The target is a stress-response A/B barrel domain-containing protein from Clonostachys.

Target sequence: MAANQHVYHIILIKTKPSTTSIQIDEWAAVAKSNVGKIPGLLSSRIGTPQAPLSTARTKGYEVGVVMIFESAQALADFGKNPIHELSAKLSKEFAEDRLAFDFFDMPLSC

Starting binder: GATEKDKRDLRKKYEQTVESIRRLGRAVSELIKEVRGKDKEAEEFLRETFREVAARLLRNLAEAMEKVAAKQ

Folding the sequences together gives this model.
Amino acid sequence: MAANQHVYHIILIKTKPSTTSIQIDEWAAVAKSNVGKIPGLLSSRIGTPQAPLSTARTKGYEVGVVMIFESAQALADFGKNPIHELSAKLSKEFAEDRLAFDFFDMPLSC
Amino acid sequence: GATEKDKRDLRKKYEQTVESIRRLGRAVSELIKEVRGKDKEAEEFLRETFREVAARLLRNLAEAMEKVAAKQ
């Protein structure tokens, strides 16, 4: 087990056609309130595409999350945390689909 | 002046804000029931998060109301 290998936790959310900007604002405010309160969470970034960034290749996924955890265990603990459960409940109301992708940084040969 | 579209957009924003706060309150209440008596820190966090997020949504609405009022 890579005990201290950082985990990159990526979430992309495809929003329902009925999604309002207020629903996204509410969810993002809840999600960002986790910063500094989640054991082993090193960094969290949340956003939506804004000009000049293109949406031509987004395939309808309009919300992005990048979180970095100190370890796989920290990520697993986060998944059970009631703080995370609130943000998950809110995103279910506007998410048509959620893509999750977790990885360790790929080592490069020297 | 404020247009009819401005007033309709403001009414829509008001309704969406109230609904969002209600849904947030229900979600927070459900989770508090799960942790009450078991995890005091989680309960306190949920209450604080509700207060902070609801206040933010209301400030955003107030700013929108002020912008429309300034056009009159």

All structures and binding changes described here are computational predictions, not experimental observations.

## Round 1

On the binder's first helix, Glu30 forms a salt bridge with target Lys89, while Glu34 lies near the like-charged target Glu85. What do E30A and E34K do?

Result: Predicted affinity is about the same, so the starting binder remains the reference, the best design so far. Ala30 has no stable contact, but Lys34 pairs with Glu85. Gaining one salt bridge may offset losing the other.

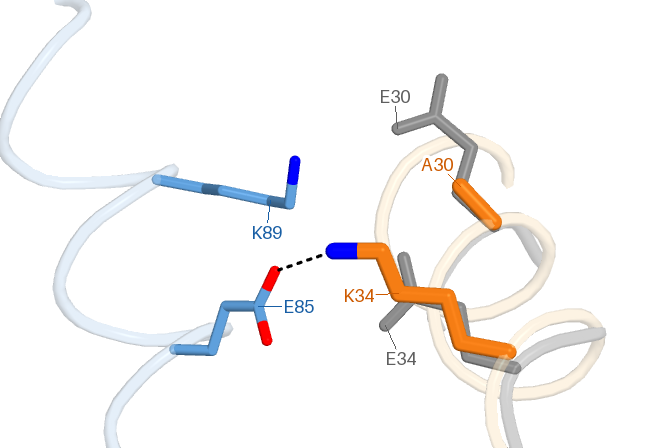
E30A and E34K beside target Glu85 and Lys89, with old side chains gray, new ones orange and target residues blue. The close-ups each come from a single predicted structure, whose polar contacts are dashed; a bond that most other predictions lack is treated as absent in the text.

## Round 2

Binder Gln16 rests on target Ile22, and Val53, on the second helix, meets target Glu26, Ala29 and Val30. How do Q16H and V53Y fare?

Result: The pair underperforms in silico and yields no reliable pose. Tyrosine may be too large for valine's place, though either substitution could be responsible.

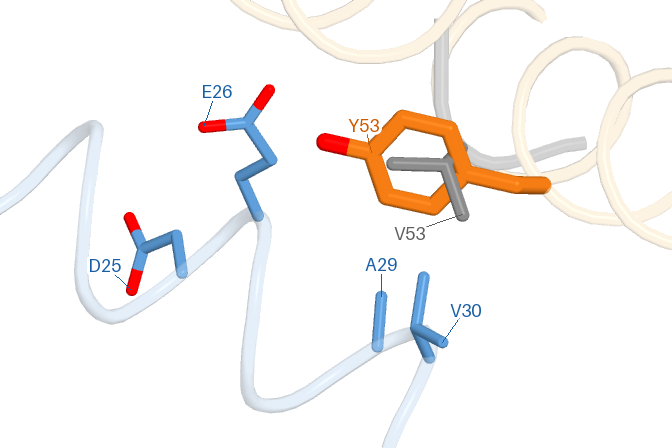
V53Y with target Asp25, Glu26, Ala29 and Val30.

## Round 3

Binder Leu24 lies against target Leu86 and Leu90, and binder Phe45 against target Lys37 and Ile83. What follows from L24F and F45Y?

Result: The variant is predicted to bind worse, and its placement is uncertain. Both side chains grow, so crowding at either site is plausible.

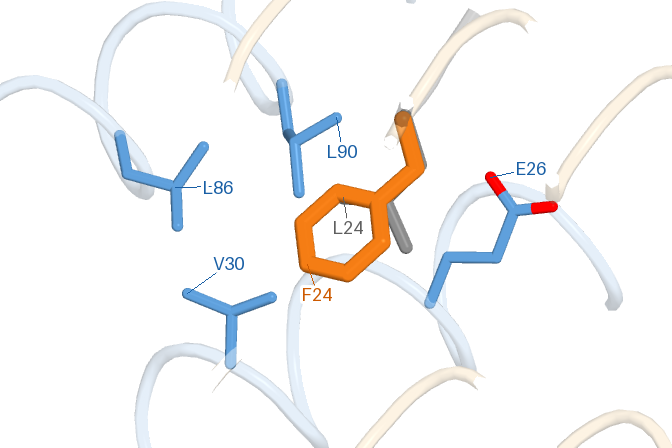
L24F with target Glu26, Val30, Leu86 and Leu90.

## Round 4

Leu31, on the binder's first helix, touches target Glu85, Leu86 and Lys89. What is the effect of L31Y?

Result: The calculation disfavors it and finds no dependable pose. A rigid aromatic ring probably fits against this target helix less well than leucine.

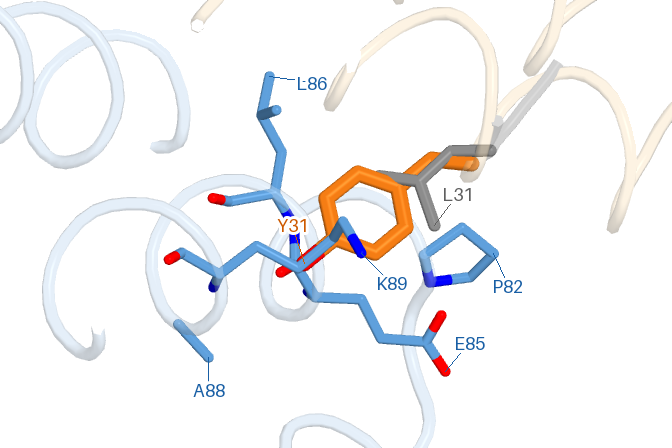
L31Y, overlaid on the reference pose, with target Pro82, Glu85, Leu86, Ala88 and Lys89.

## Round 5

On the binder's second helix, Leu46 contacts target Leu86 and Leu57 contacts target Glu26. How does the binder respond to L46Y and L57V?

Result: The modelled interface improves, making this the new reference. Tyr46 reaches Pro82 as well as Leu86, while Val57 has no stable contact. Binder Ala27 and Glu30 now pack against target Lys89, binder Thr49 meets Leu86, and binder Glu34 no longer sits close to Glu85. The ring may cover more nonpolar surface and settle its neighbors, but its contribution is not isolated.

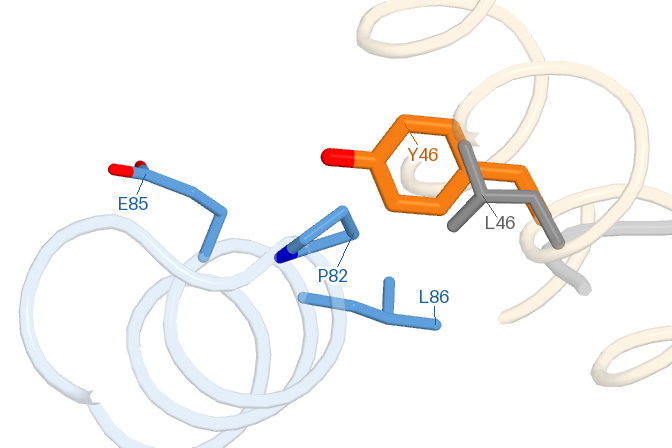
L46Y with target Pro82, Glu85 and Leu86.

## Round 6

Binder Glu30 both lies along target Lys89 and pairs with its charge. What happens with E30W?

Result: Predicted affinity falls. Trp30 still packs against the lysine but cannot form the salt bridge. That loss is the likely cost, and unlike in round 1, no new bridge compensates.

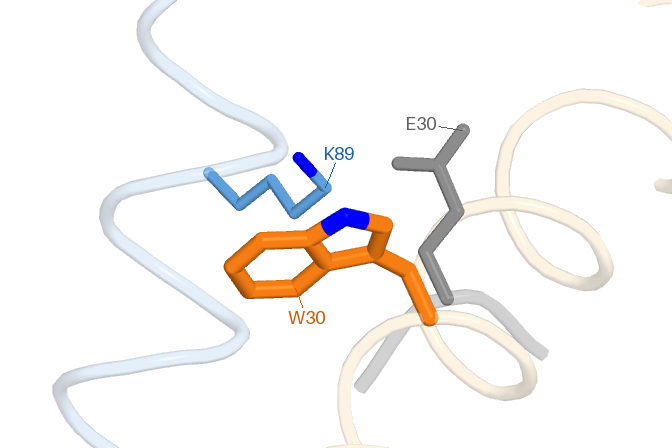
E30W with target Lys89.

## Round 7

Arg56, on the binder's second helix, grazes target Asp25 and Ala29. How does R56K compare?

Result: Predicted binding is essentially unchanged, and the reference stays. Lys56 brushes only Ala29. Keeping the positive charge at a lightly engaged position probably disturbs little.

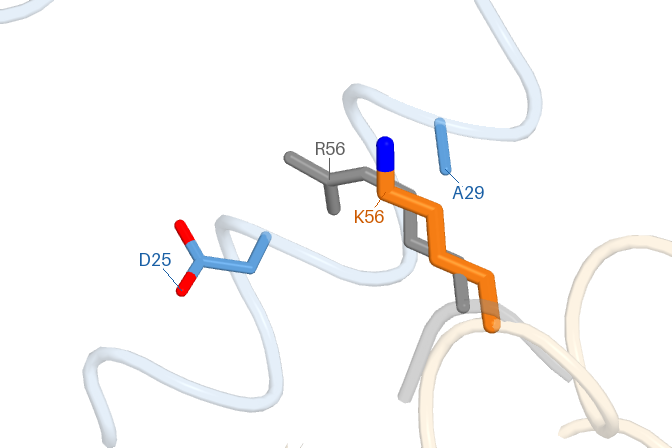
R56K with target Asp25 and Ala29.

## Round 8

Binder Ile21 skims target Glu26, while binder Leu24 now rests on target Glu26 and Leu90. What do I21N and L24E bring?

Result: The variant is predicted to bind far worse, with no trustworthy pose. Glu24 would put a negative charge beside an acid and a nonpolar side chain. Asn21 could also destabilize the binder's helix.

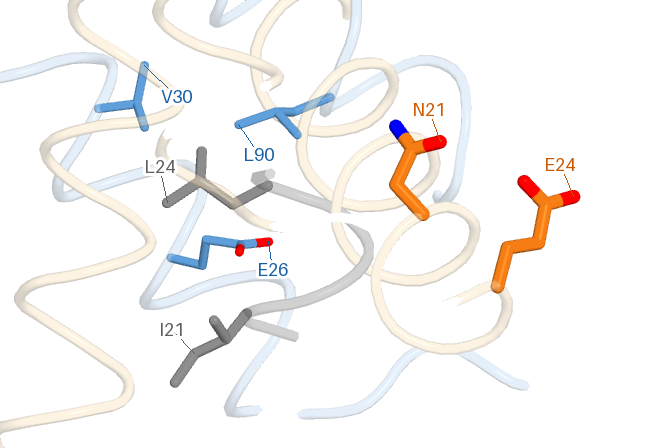
I21N and L24E, overlaid on the reference pose, with target Glu26, Val30 and Leu90.

## Round 9

Binder Ala27 sits against target Lys89, and binder Tyr46 covers target Pro82 and Leu86. What comes of A27S and Y46L?

Result: The modelled interface deteriorates sharply. Ser27 only brushes target Leu86, Lys89, Leu90 and Glu93, and Leu46 keeps only Leu86. The packing gained by binder Glu30 and Thr49 in round 5 disappears, and binder Glu34 again nears target Glu85.

New contacts from binder Leu24 to Leu86 and binder Glu48 to target Lys37 do not make up the difference. This reversal suggests that Tyr46 matters, although the polar serine may share the blame.

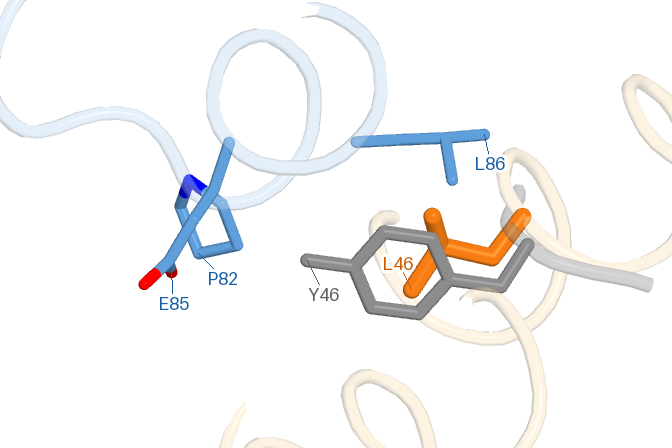
Y46L with target Pro82, Glu85 and Leu86.

## Round 10

Arg23, on the binder's first helix, lightly touches target Gln23 and Glu93. What does R23E do?

Result: It underperforms in silico, and the binder adopts a different pose in which Glu23 has no lasting contact. Repulsion from the acidic Glu93 is a possible cause.

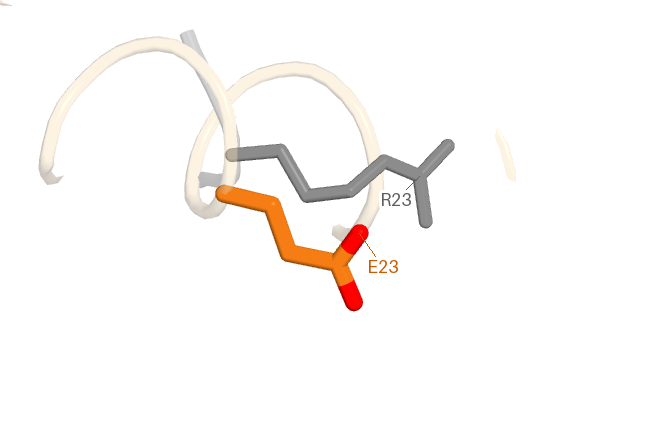
R23E, with the reference binder overlaid on the new pose and no target residue close enough to draw.

## Round 11

Binder Ser20 forms a hydrogen bond with target Glu26. How does S20N fare?

Result: The substitution is disfavored by the calculation. Asn20 loses that bond and leans on target Ile22 instead. Serine's short hydroxyl side chain seems better placed to meet the carboxylate.

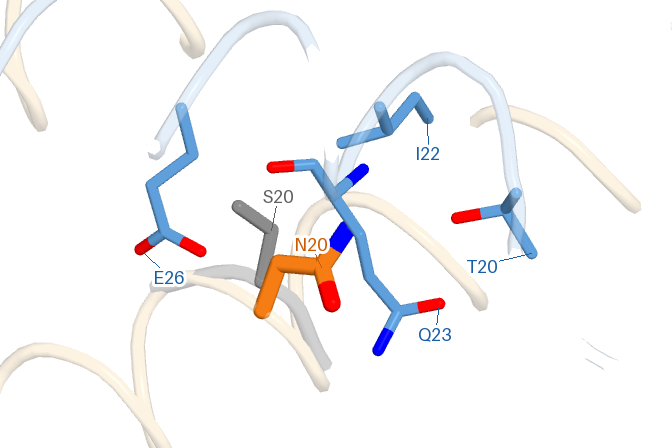
S20N with target Thr20, Ile22, Gln23 and Glu26.

## Round 12

Lys13, on the binder's first helix, makes only glancing contact with target Ile22. What is the effect of K13Y?

Result: Predicted affinity rises, and the variant becomes the reference. Tyr13 packs against Ile22, although binder Val53 loses its packing with target Val30. A broad ring likely covers the nonpolar isoleucine better than a flexible, charged chain.

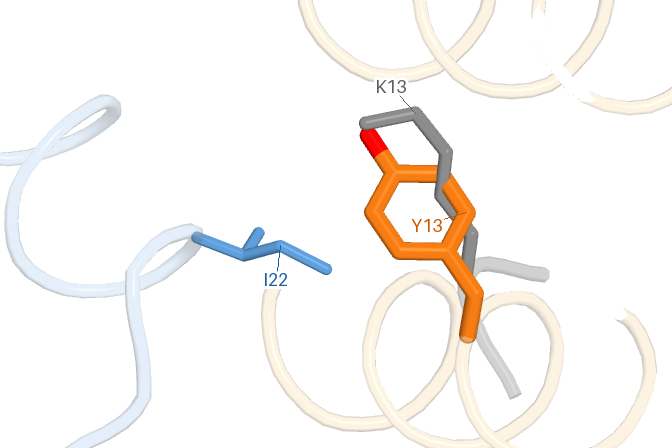
K13Y with target Ile22.

## Round 13

Binder Gln16 now rests on target Thr20, and binder Asn60 grazes target Asp25. What follows from Q16E and N60R?

Result: This combination is predicted to bind worse. Glu16 stays on Thr20, and Arg60 only grazes Asp25, forming no salt bridge. These contacts do not explain the decline.

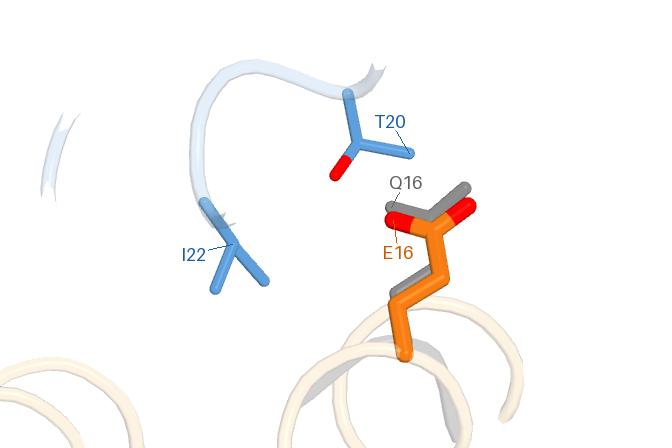
Q16E with target Thr20 and Ile22.

## Round 14

Binder Gln16 contacts target Thr20, while binder Val57 skims target Ile22. What happens when Q16E is combined with V57L?

Result: The calculation shows no clear preference, so the reference is kept. Glu16 holds Thr20, Leu57 meets target Glu26, and binder Leu24 gains target Leu86, but binder Ser20 loses its hydrogen bond to Glu26. Gains and losses may cancel. The comparison casts suspicion on N60R in round 13, though Leu57 could be masking a cost of Glu16.

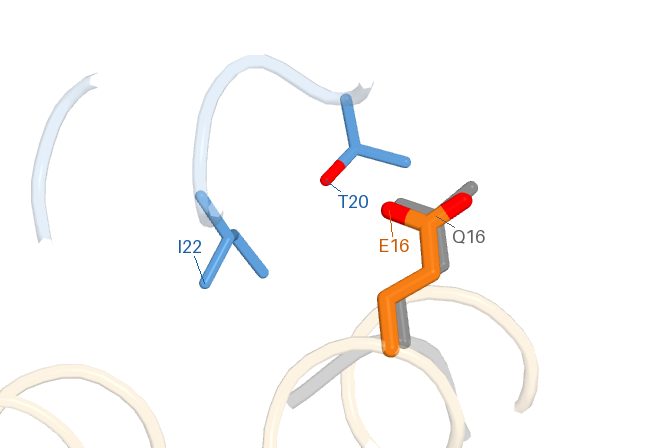
Q16E beside target Thr20 and Ile22.

## Round 15

Binder Tyr13 covers target Ile22, and binder Leu24 touches target Glu26 and Leu90. How do Y13R and L24V compare?

Result: Predicted affinity falls steeply. Arg13 hardly reaches Ile22, and Val24 keeps Glu26 but loses Leu90. Elsewhere on the binder, Gln16 shifts from target Thr20 to Ile22, Phe45 shifts from target Ser33 to Asn34, and Val53 leaves Glu26, which gains a salt bridge with Arg23. Weakening two nonpolar contacts at once probably explains the drop.

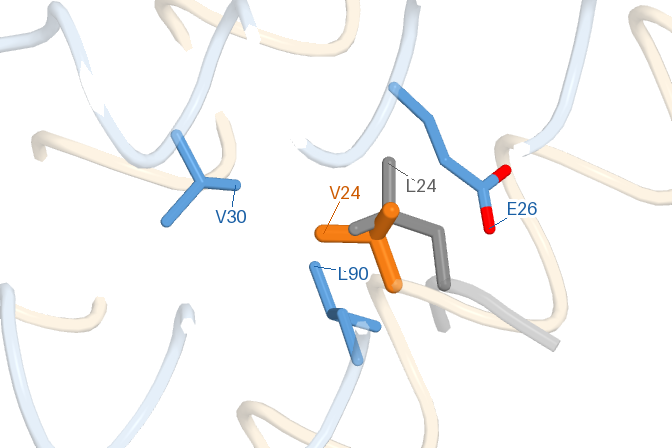
L24V with target Glu26, Val30 and Leu90.

## Round 16

Binder Val28 lies against target Leu86, while Glu52, on the binder's second helix, has no stable target contact. What do V28A and E52K do?

Result: The pair outperforms the reference in silico and replaces it. Ala28 only brushes Leu86, and Lys52 makes no lasting contact, but binder Leu24 regains Leu86 and binder Val53 regains target Val30. The smaller alanine may let its neighbors settle closer, or Lys52 may complement nearby target acids from a distance. The two effects cannot be separated.

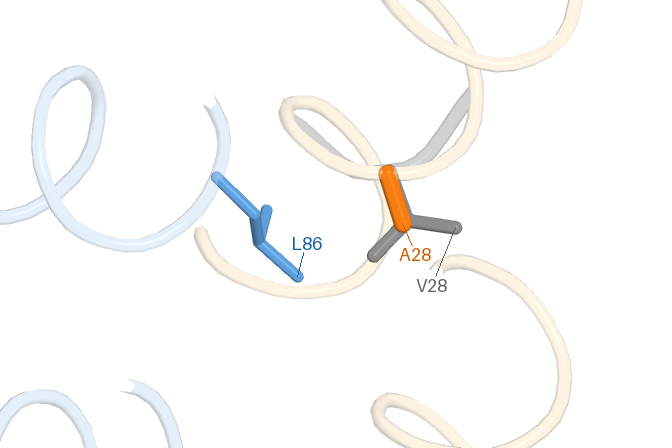
V28A with target Leu86.

## Round 17

Neither Lys5, on the binder's first helix, nor Arg36, in its loop, has a stable target contact. What comes of K5Q and R36K?

Result: Predicted affinity holds about steady, and the reference stands. Neither new residue engages the target, which probably explains the lack of effect.

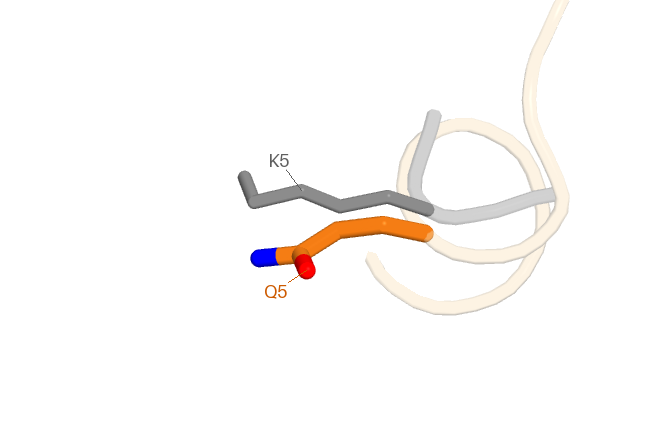
K5Q, with no target residue close enough to draw.

## The final design

The best design comes from round 16 and carries K13Y, V28A, L46Y, E52K and L57V. It is predicted to bind far better than the starting binder, with a confidently modelled interface.

Final binder: GATEKDKRDLRKYYEQTVESIRRLGRAASELIKEVRGKDKEAEEFYRETFRKVAARVLRNLAEAMEKVAAKQ

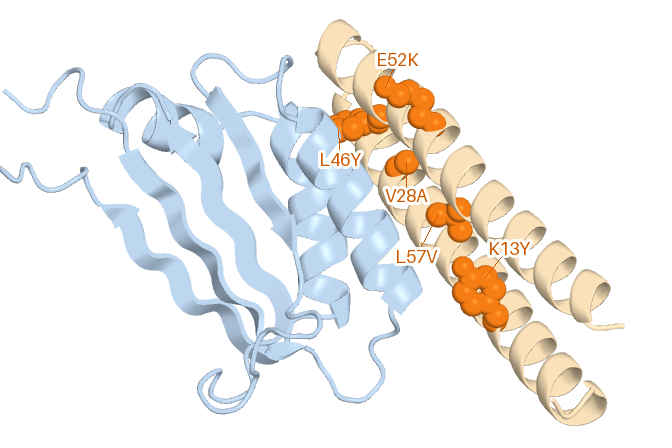
The final complex, with the target pale blue, the binder pale orange and side chains that differ from the start as orange spheres.

## What the predictions favor

The predictions favor close nonpolar packing around target Leu86, Leu90 and Val30, supplied by binder Leu24, Leu31, Thr49 and Val53, with binder Phe45 against target Ser33, Lys37 and Ile83. Small residues appear to suit binder positions 27 and 28.

Tyrosine is favored at two binder positions. Tyr13 covers target Ile22, a gain shown by a single substitution. Tyr46, supported only by paired substitutions, packs against target Leu86 and in the final model forms a hydrogen bond to the backbone of target Pro82.

The favored polar partners are binder Ser20 for target Glu26, binder Glu30 for target Lys89, and binder Arg23 near target Glu93. Binder Gln16 rests on target Thr20. Binder Arg56 ends up in a salt bridge with target Asp25, though lysine did about as well earlier.

The calculations argue against tyrosine at binder position 31, tryptophan at 30, asparagine at 20 and an acid at 23. They also suggest keeping Leu24 and avoiding a bulky ring at 53, although those positions were only changed alongside others.